Designing a nanobody against dTMP kinase

The target, dTMP kinase: MATAAVHLLQLHMYNERSTGIGQLISSYLEKKLDLQDNAVHLLFTANRWELQPKMIKLLEAGVTLVVDRYSFSGVAFSSAKNGVDLQWCKQPEVGLPKPDLVMYLNIPSSVAATRGQFGEERYEKEEFQKKVANVYEVLKEDNWKELDANKSVEDLQREIFNITTSVVDESGLVSSESIGKLWTEQD

The starting nanobody, numbered sequentially like the target: QVKLEESGGGLVQAGGSLRLSCAASGSVFFIYDMGWFRQAPGKEREFVADILVEFFESYYADSVKGRFTIYRDNYKNTVYLQMNSLKPEDTAVYYCNAQLYGRKEGYWGQGTQVTVSS

A model of the two together, with the target as the first chain:
């Protein structure tokens, strides 16, 4: 049985800093390492794959996994950034464990940051975030739950806990079923 | 809920470098977009740089692009501003800012003075 979550506050990749790949990712994020965009995407994907055996082992042992950021964030980031093709970004992720639940944290546009508040730099930020949101709309599937993030951290955490607990209860407790695989196409 | 404490300011000659730090305590640091703003005497507070919680994407004011680098370490609850090739016009009080999920209003530090002499 697999359970995963996508949080608006996903920096979970830092939890994997102990690996060689994880250390390279940290160096990239801290601006200590410059990498070509395709290479960056593959580095994050490799980090997910190196953890896949541990994920499978835990899932088969009946452990519920809460994953902060997953393939969806990686694909959304890479495809929204200069010219990396969406289909290309998805291919190396194919076959990773498929989450039972994806939670997408969103804030209503009416409370989003005001365009132009501090000049052109704010405009660029909003354009990037809009591109990312558009990719998420393309990636959405039936196992996604969109949450309104315009609330206190405590209320949001409580809502996430309630939704997660409900999904775990509904899916049963036995993991004798096959673990789903990400983006395995019918075609 | 979030307390922000800046450090690393000081006096430096033109062409020099400084690194500002902003340590966050209190609430969950990793849910905030972090940024730096500055205010010179007699001027309005202006944007310098920010770094989103989402993918650590960074944005800079035109006046500092190529010279300043913002980065964050969520493990240490700290955001940094590396300032290189400093100019006298960079003289200002620099403020750290934390904003929740695109909201305008957020938390501010008390500021750290940066003075660049010619």
């Amino acid at each position: 049985m697999a359970t995963a979550a996508v949080h608006l506050l996903q920096l979970h990749m830092y939890n994997e800093r102990s690996t060689g790949i994880g250390q390279l990712i940290s160096s990239y994020l801290e601006k200590k390492l410059d990498l070509q965009d395709n290479a960056v995407h593959l580095l994050f994907t490799a980090n997910r794959w190196e953890l896949q055996p541990k994920m499978i082992k835990l899932l088969e042992a009946g452990v519920t996994l809460v994953v902060d950021r997953y393939s969806f964030s990686g694909v959304a980031f890479s495809s929204a950034k200069n010219g990396v093709d969406l289909q290309w970004c998805k291919q190396p992720e194919v076959g990773l464990p498929k989450p039972d639940l994806v939670m997408y944290l969103n804030i209503p546009s009416s409370v989003a940051a005001t365009r132009g508040q501090f000049g052109e730099e704010r405009y660029e930020k909003e354009e990037f975030q809009k591109k990312v949101a558009n990719v998420y709309e393309v990636l959405k599937e039936d196992n996604w739950k969109e949450l309104d993030a315009n609330k206190s951290v405590e209320d949001l955490q409580r809502e996430i806990f309630n939704i997660t607990t409900s999904v775990v209860d509904e899916s049963g407790l036995v993991s004798s079923e096959s673990i789903g695989k990400l983006w395995t196409e019918q075609d | 809920q979030v307390k922000l404490e800046e450090s690393g300011g000081g006096l430096v000659q033109a062409g020099g470098s400084l690194r500002l730090s902003c340590a966050a305590s209190g609430s969950v640091f990793f849910i905030y977009d972090m940024g730096w703003f500055r205010q010179a005497p007699g001027k309005e507070r202006e944007f310098v740089a920010d770094i989103l919680v989402e993918f650590f994407e960074s944005y800079y004011a035109d006046s500092v692009k190529g010279r300043f680098t913002i980065y964050r370490d969520n493990y240490k609850n700290t955001v940094y501003l590396q300032m290189n090739s400093l100019k006298p016009e960079d003289t200002a009080v620099y403020y750290c800012n934390a904003q929740l999920y695109g909201r305008k209003e957020g938390y501010w530090g008390q500021g750290t003075q940066v003075t660049v002499s010619s």

All structures and binding outcomes here are computed predictions, not measurements.

Trial 1. The starting design is our first incumbent, the design to beat. What do the swaps F55L, E57D and S58N in its CDR2 loop do to binding?

Result: Predicted binding drops. Two side chains shorten and one grows, but neither design is placed reliably on the target, so contacts cannot tell us why.

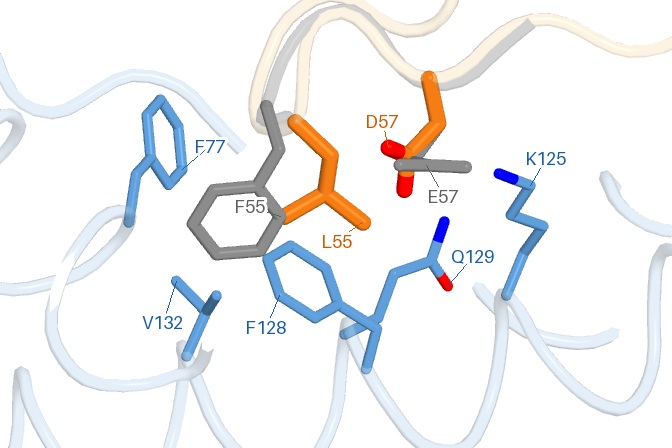
F55L and E57D near target Phe77 and Phe128, with the old binder overlaid on the new pose (old side chains gray, new orange, target blue). In every panel, a dashed line is a polar contact in that particular model; some don't hold up in repeat predictions, and the text doesn't count them.

Trial 2. True or false: D50E, F55L and Y59N, all in CDR2, cost some binding.

Result: True, the prediction worsens. Two aromatic rings are gone, though without a trustworthy pose their role is unknown.

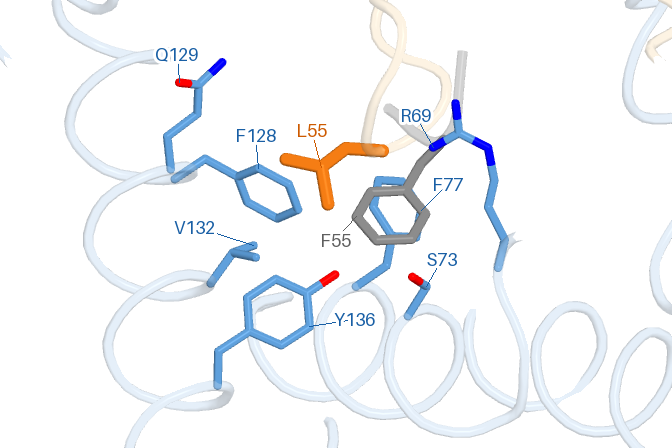
F55L near target Phe77, Phe128 and Tyr136.

Trial 3. We need a binder at least as good as the incumbent. Does the CDR2 variant D50I, F56K, S58D clear that bar?

Result: No, it is predicted to fall short. The loop's charges are rearranged, and its placement remains uncertain.

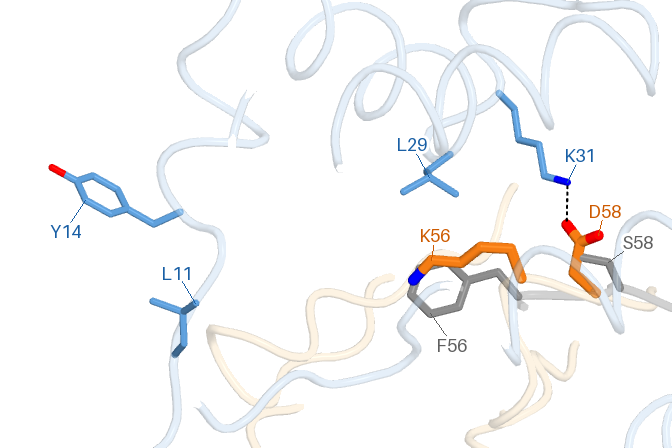
F56K and S58D near target Tyr14, Leu29 and Lys31.

Trial 4. Does F56W in CDR2, with Y101F and K104A in CDR3, disrupt association?

Result: No, modelled association is about the same. Both ring positions stay aromatic, no clear pose emerges, and we keep the incumbent.

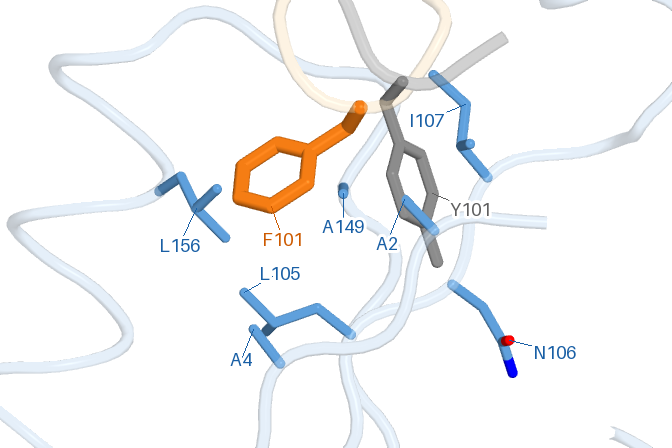
Y101F near target Ala2, Leu105 and Ala149.

Trial 5. What follows from Y59R in CDR2, with R103Y and K104T in CDR3?

Result: A predicted reduction in binding. Positive charge moves from CDR3 to CDR2, but there are no dependable contacts to interpret.

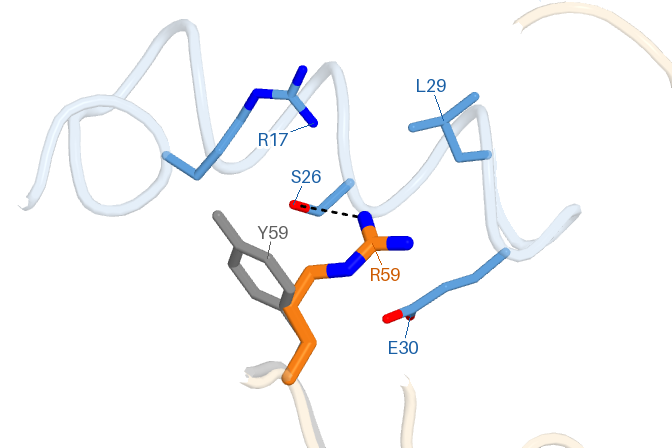
Y59R near target Arg17 and Glu30, with the old binder overlaid on the new pose.

Trial 6. True or false: I31K and Y32F in CDR1, with Y59E in CDR2, weaken binding.

Result: True, as modelled, and the pose is still unresolved. Every variant replacing binder Tyr59 has fared worse, hinting that it matters, although other swaps always came along.

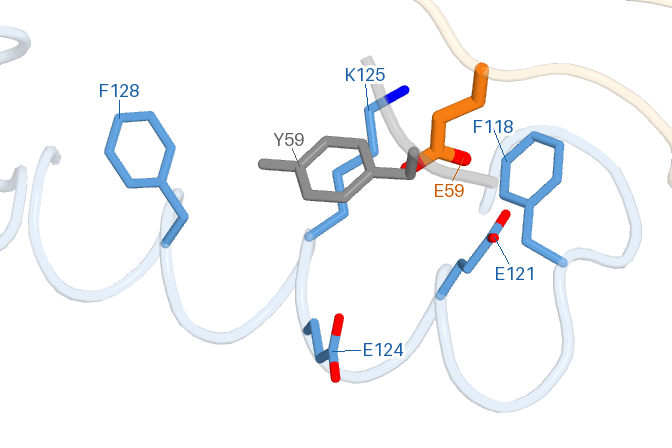
Y59E near target Glu121, Glu124 and Lys125.

Trial 7. Can V53R, F55Y and E57Y, all in CDR2, at least equal the incumbent?

Result: Yes, they roughly match it in prediction. The bulkier loop finds no convincing placement, and the swaps are dropped.

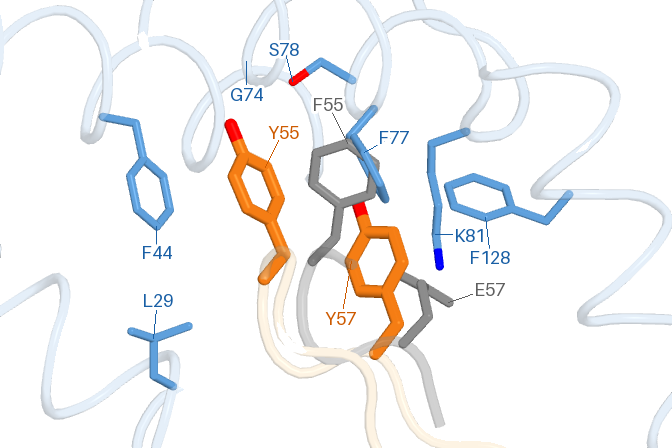
F55Y and E57Y near target Phe77, Lys81 and Phe128.

Trial 8. Does S58D in CDR2, with Y101L and K104T in CDR3, interfere with association?

Result: No, computed association hardly moves, so the incumbent stays. Tolerance means little while both poses are uncertain.

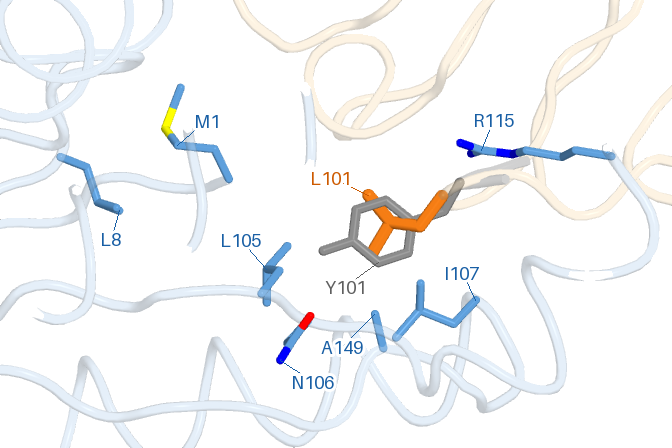
Y101L near target Leu105, Ile107 and Ala149.

Trial 9. How does binding respond to I31L in CDR1, F56I in CDR2 and Q99I in CDR3?

Result: It is predicted to decline. All three new side chains are branched and hydrophobic, but no settled interface explains the loss.

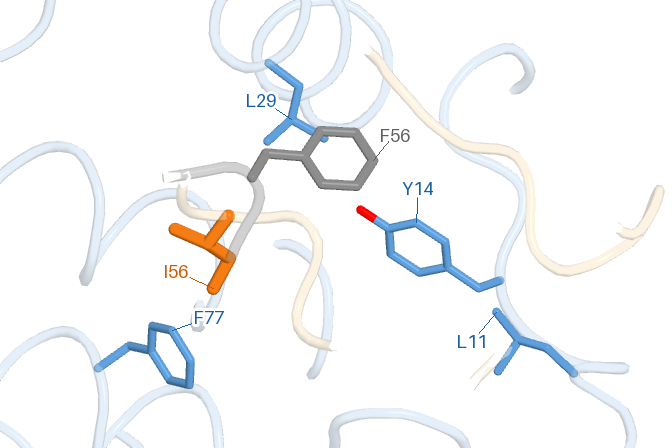
F56I near target Leu11, Tyr14 and Leu29.

Trial 10. True or false: V28T in CDR1, F56S in CDR2 and R103E in CDR3 sacrifice binding.

Result: True, expected binding falls. Two hydrophobic groups become polar and a charge reverses, again without an interpretable pose.

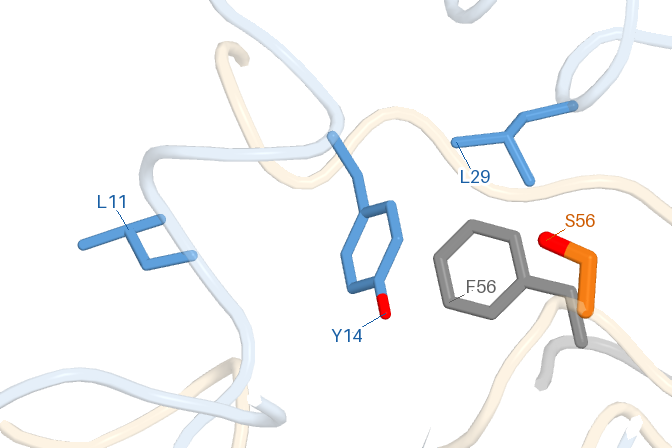
F56S near target Leu11, Tyr14 and Leu29.

Trial 11. Does Y32R in CDR1, with F56D in CDR2 and K104R in CDR3, meet the incumbent's standard?

Result: Yes, predicted binding far surpasses it, and all three swaps enter the new incumbent. A defined pose replaces the uncertain one. Binder Arg32 lies against target Ile107 and binder Asp56 against target Leu29, while binder Arg104 makes no lasting contact. Trading two exposed rings for charges may favor a single orientation, but no swap can be credited alone.

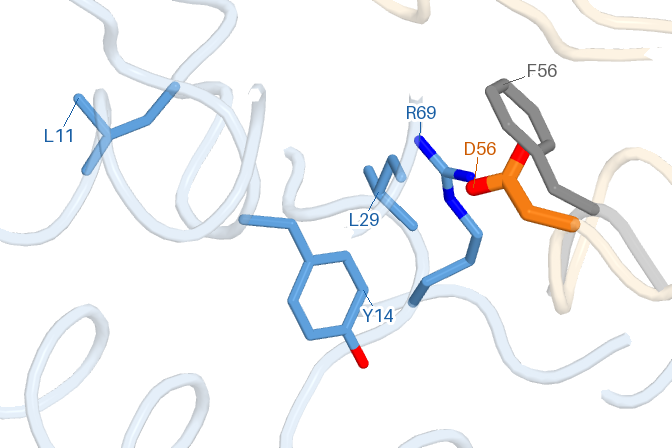
F56D near target Tyr14, Leu29 and Arg69.

Trial 12. Do D33E and M34E in CDR1, with D56G in CDR2, disrupt association?

Result: No, predicted association is essentially unchanged, and the incumbent stays. Binder Glu33 keeps aspartate's salt bridge to target Lys125 and adds one to Arg115, which the formerly idle position 34 now grazes. Binder Gly56 gives up target Leu29 but forms a backbone hydrogen bond to Lys31. Gains and losses may cancel.

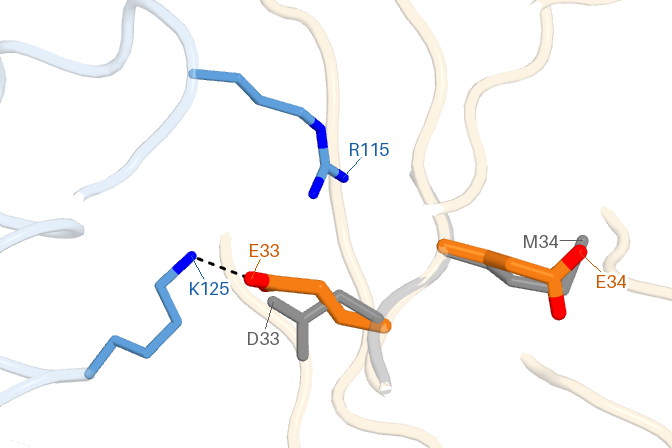
D33E and M34E near target Arg115 and Lys125.

Trial 13. What is the outcome of D33H in CDR1, D56E in CDR2 and Q99G in CDR3?

Result: Weaker predicted binding. Histidine, usually neutral, loses binder Asp33's salt bridge to target Lys125, and glycine removes binder Gln99's contact with target Arg115. These losses plausibly outweigh the gains: binder Glu56 pairs with target Arg17 while keeping Leu29, and binder Arg32 hydrogen-bonds to the target's Ala112 backbone.

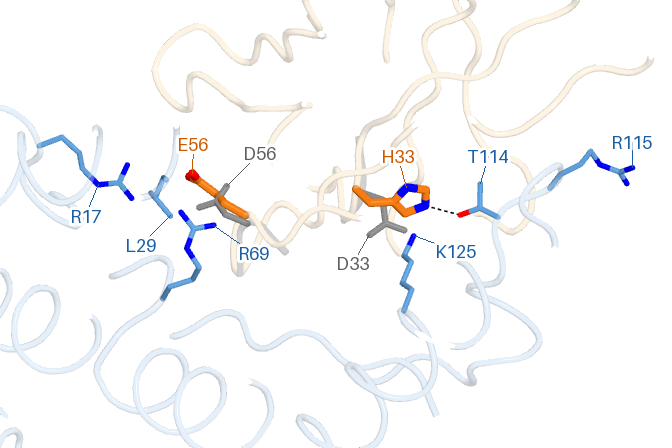
D56E and D33H near target Arg17, Leu29 and Lys125.

Trial 14. True or false: F29T and R32I in CDR1, with F55I in CDR2, cost binding.

Result: True, and the predicted loss is large. Binder Phe55 nestles among target Ser73, Phe77, Phe128, Val132 and Tyr136, whereas isoleucine reaches only the two phenylalanines. Binder Ile32 still meets target Ile107, and the previously uninvolved position 29 just brushes target Gln10. An underfilled aromatic pocket is the likeliest cause, though F55I is not tested alone.

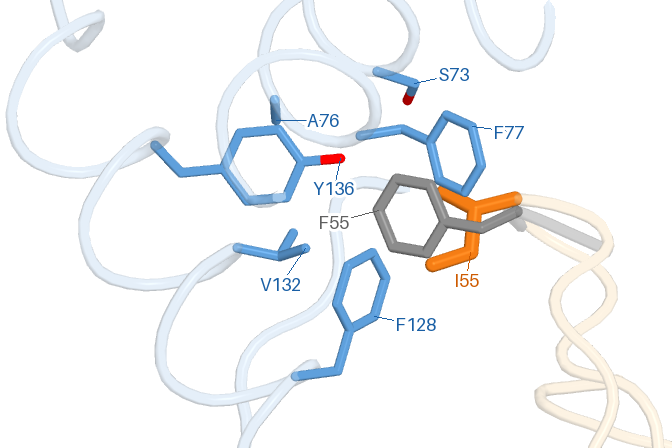
F55I near target Phe77, Phe128, Val132 and Tyr136.

Trial 15. Do M34E and G35S in CDR1, with R103E in CDR3, hold up against the incumbent?

Result: Yes, predicted binding improves, and all three are carried forward. Binder position 103 shifts from target Asn150 to Val153, while 34 and 35 make no steady contact. Binder Arg32 gains a hydrogen bond to the target's Ala112 backbone and binder Asp33 one to target Thr114, although binder Asp50 loses its bond to target Gln117. The benefit may be indirect, through a reseated CDR1. R103E also appeared in trial 10's loss, so context seems to matter.

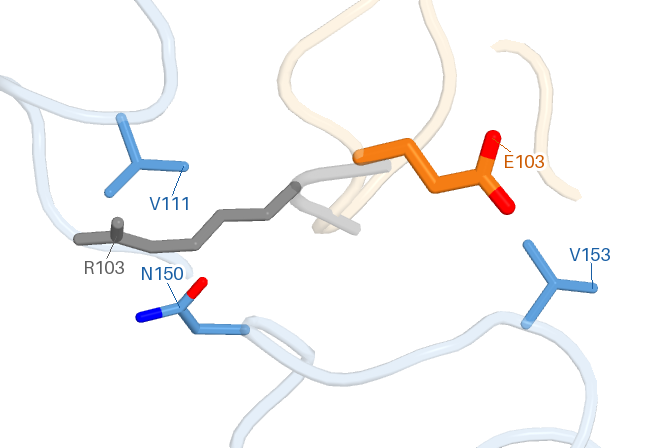
R103E near target Val111, Asn150 and Val153.

Trial 16. Does D33E in CDR1, with Q99L and G106P in CDR3, disturb association?

Result: No, modelled association is about level, and the incumbent remains. Binder Glu33 retains the salt bridge to target Lys125, but the hydrogen bonds to Thr114 and Ala112 disappear. Binder Leu99 presses on target Arg115 more than glutamine did, and binder Pro106 newly skims it, perhaps compensating.

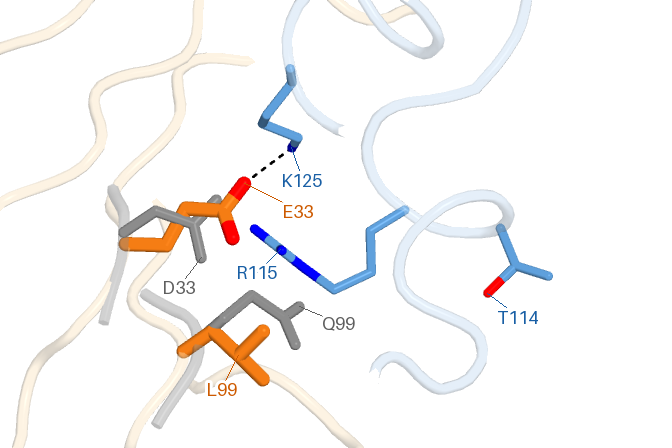
D33E and Q99L near target Thr114, Arg115 and Lys125.

Trial 17. What happens to binding with D56Q in CDR2, plus R104E and E105Y in CDR3?

Result: It is predicted to weaken. Binder Gln56 still rests on target Leu29, but positions 104 and 105 lose their faint contact with target Arg115. Hydrogen bonds from binder Asp33 to target Thr114 and from binder Val53's backbone to target Arg69 vanish. A new salt bridge between binder Asp73 and target Arg17 apparently cannot offset this.

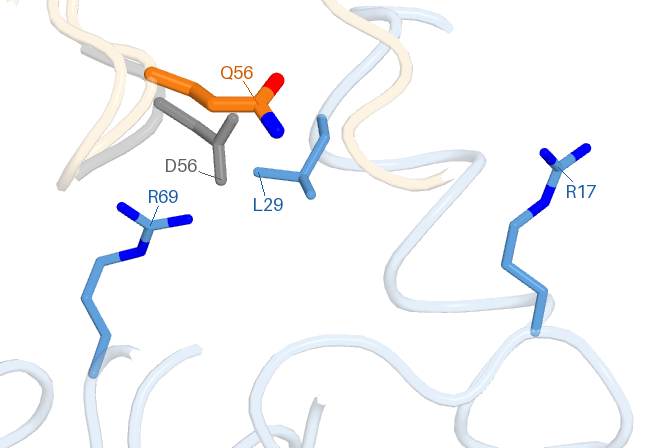
D56Q near target Arg17, Leu29 and Arg69.

The best design is the incumbent from trial 15, carrying Y32R, M34E, G35S, F56D, R103E and K104R. Its predicted binding is far better than the start's, with moderate confidence in the interface.

Its sequence: QVKLEESGGGLVQAGGSLRLSCAASGSVFFIRDESWFRQAPGKEREFVADILVEFDESYYADSVKGRFTIYRDNYKNTVYLQMNSLKPEDTAVYYCNAQLYGEREGYWGQGTQVTVSS

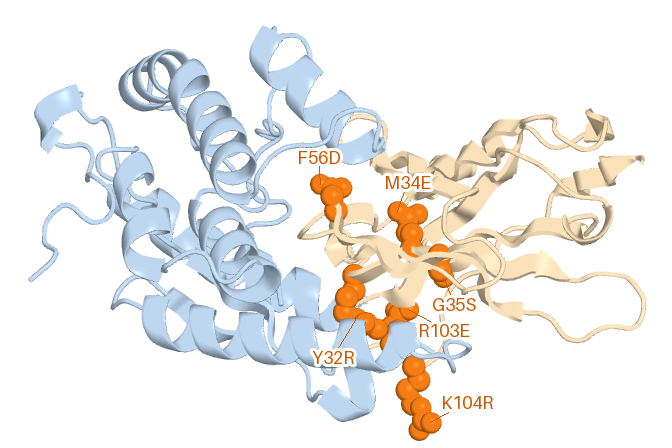
The whole final complex, with the target pale blue, the binder pale orange and side chains differing from the start as orange spheres.

What does this target want? The predictions favor an aromatic ring at binder position 55, filling the pocket lined by target Phe77, Phe128 and Tyr136. They also favor an acid at binder 33, either aspartate or glutamate, to pair with target Lys125. Binder Arg32 offers a long carbon chain to target Ile107 and a hydrogen bond to the Ala112 backbone. Binder Asp56, beside target Leu29, arrives with the large gain, but glycine is tolerated there in one combination.

The final model suggests further supports, none tested in isolation. Binder Asp50 and Glu57 form salt bridges with target Lys125 and Lys81, and binder Glu54 hydrogen-bonds to target Ser73 and Tyr136. Three binder rings cover more surface: Phe30 against target Val153, Leu156 and Ile160, Tyr59 along target Glu121, Glu124 and Lys125, and Tyr101 against target Leu105 and Ala149.

The predictions argue against shrinking binder Phe55, removing the charge at 33 or replacing Tyr59, though each lesson comes from combined swaps. Nor do they reward simply adding salt bridges, since variants that gain one can tie or lose when other contacts give way.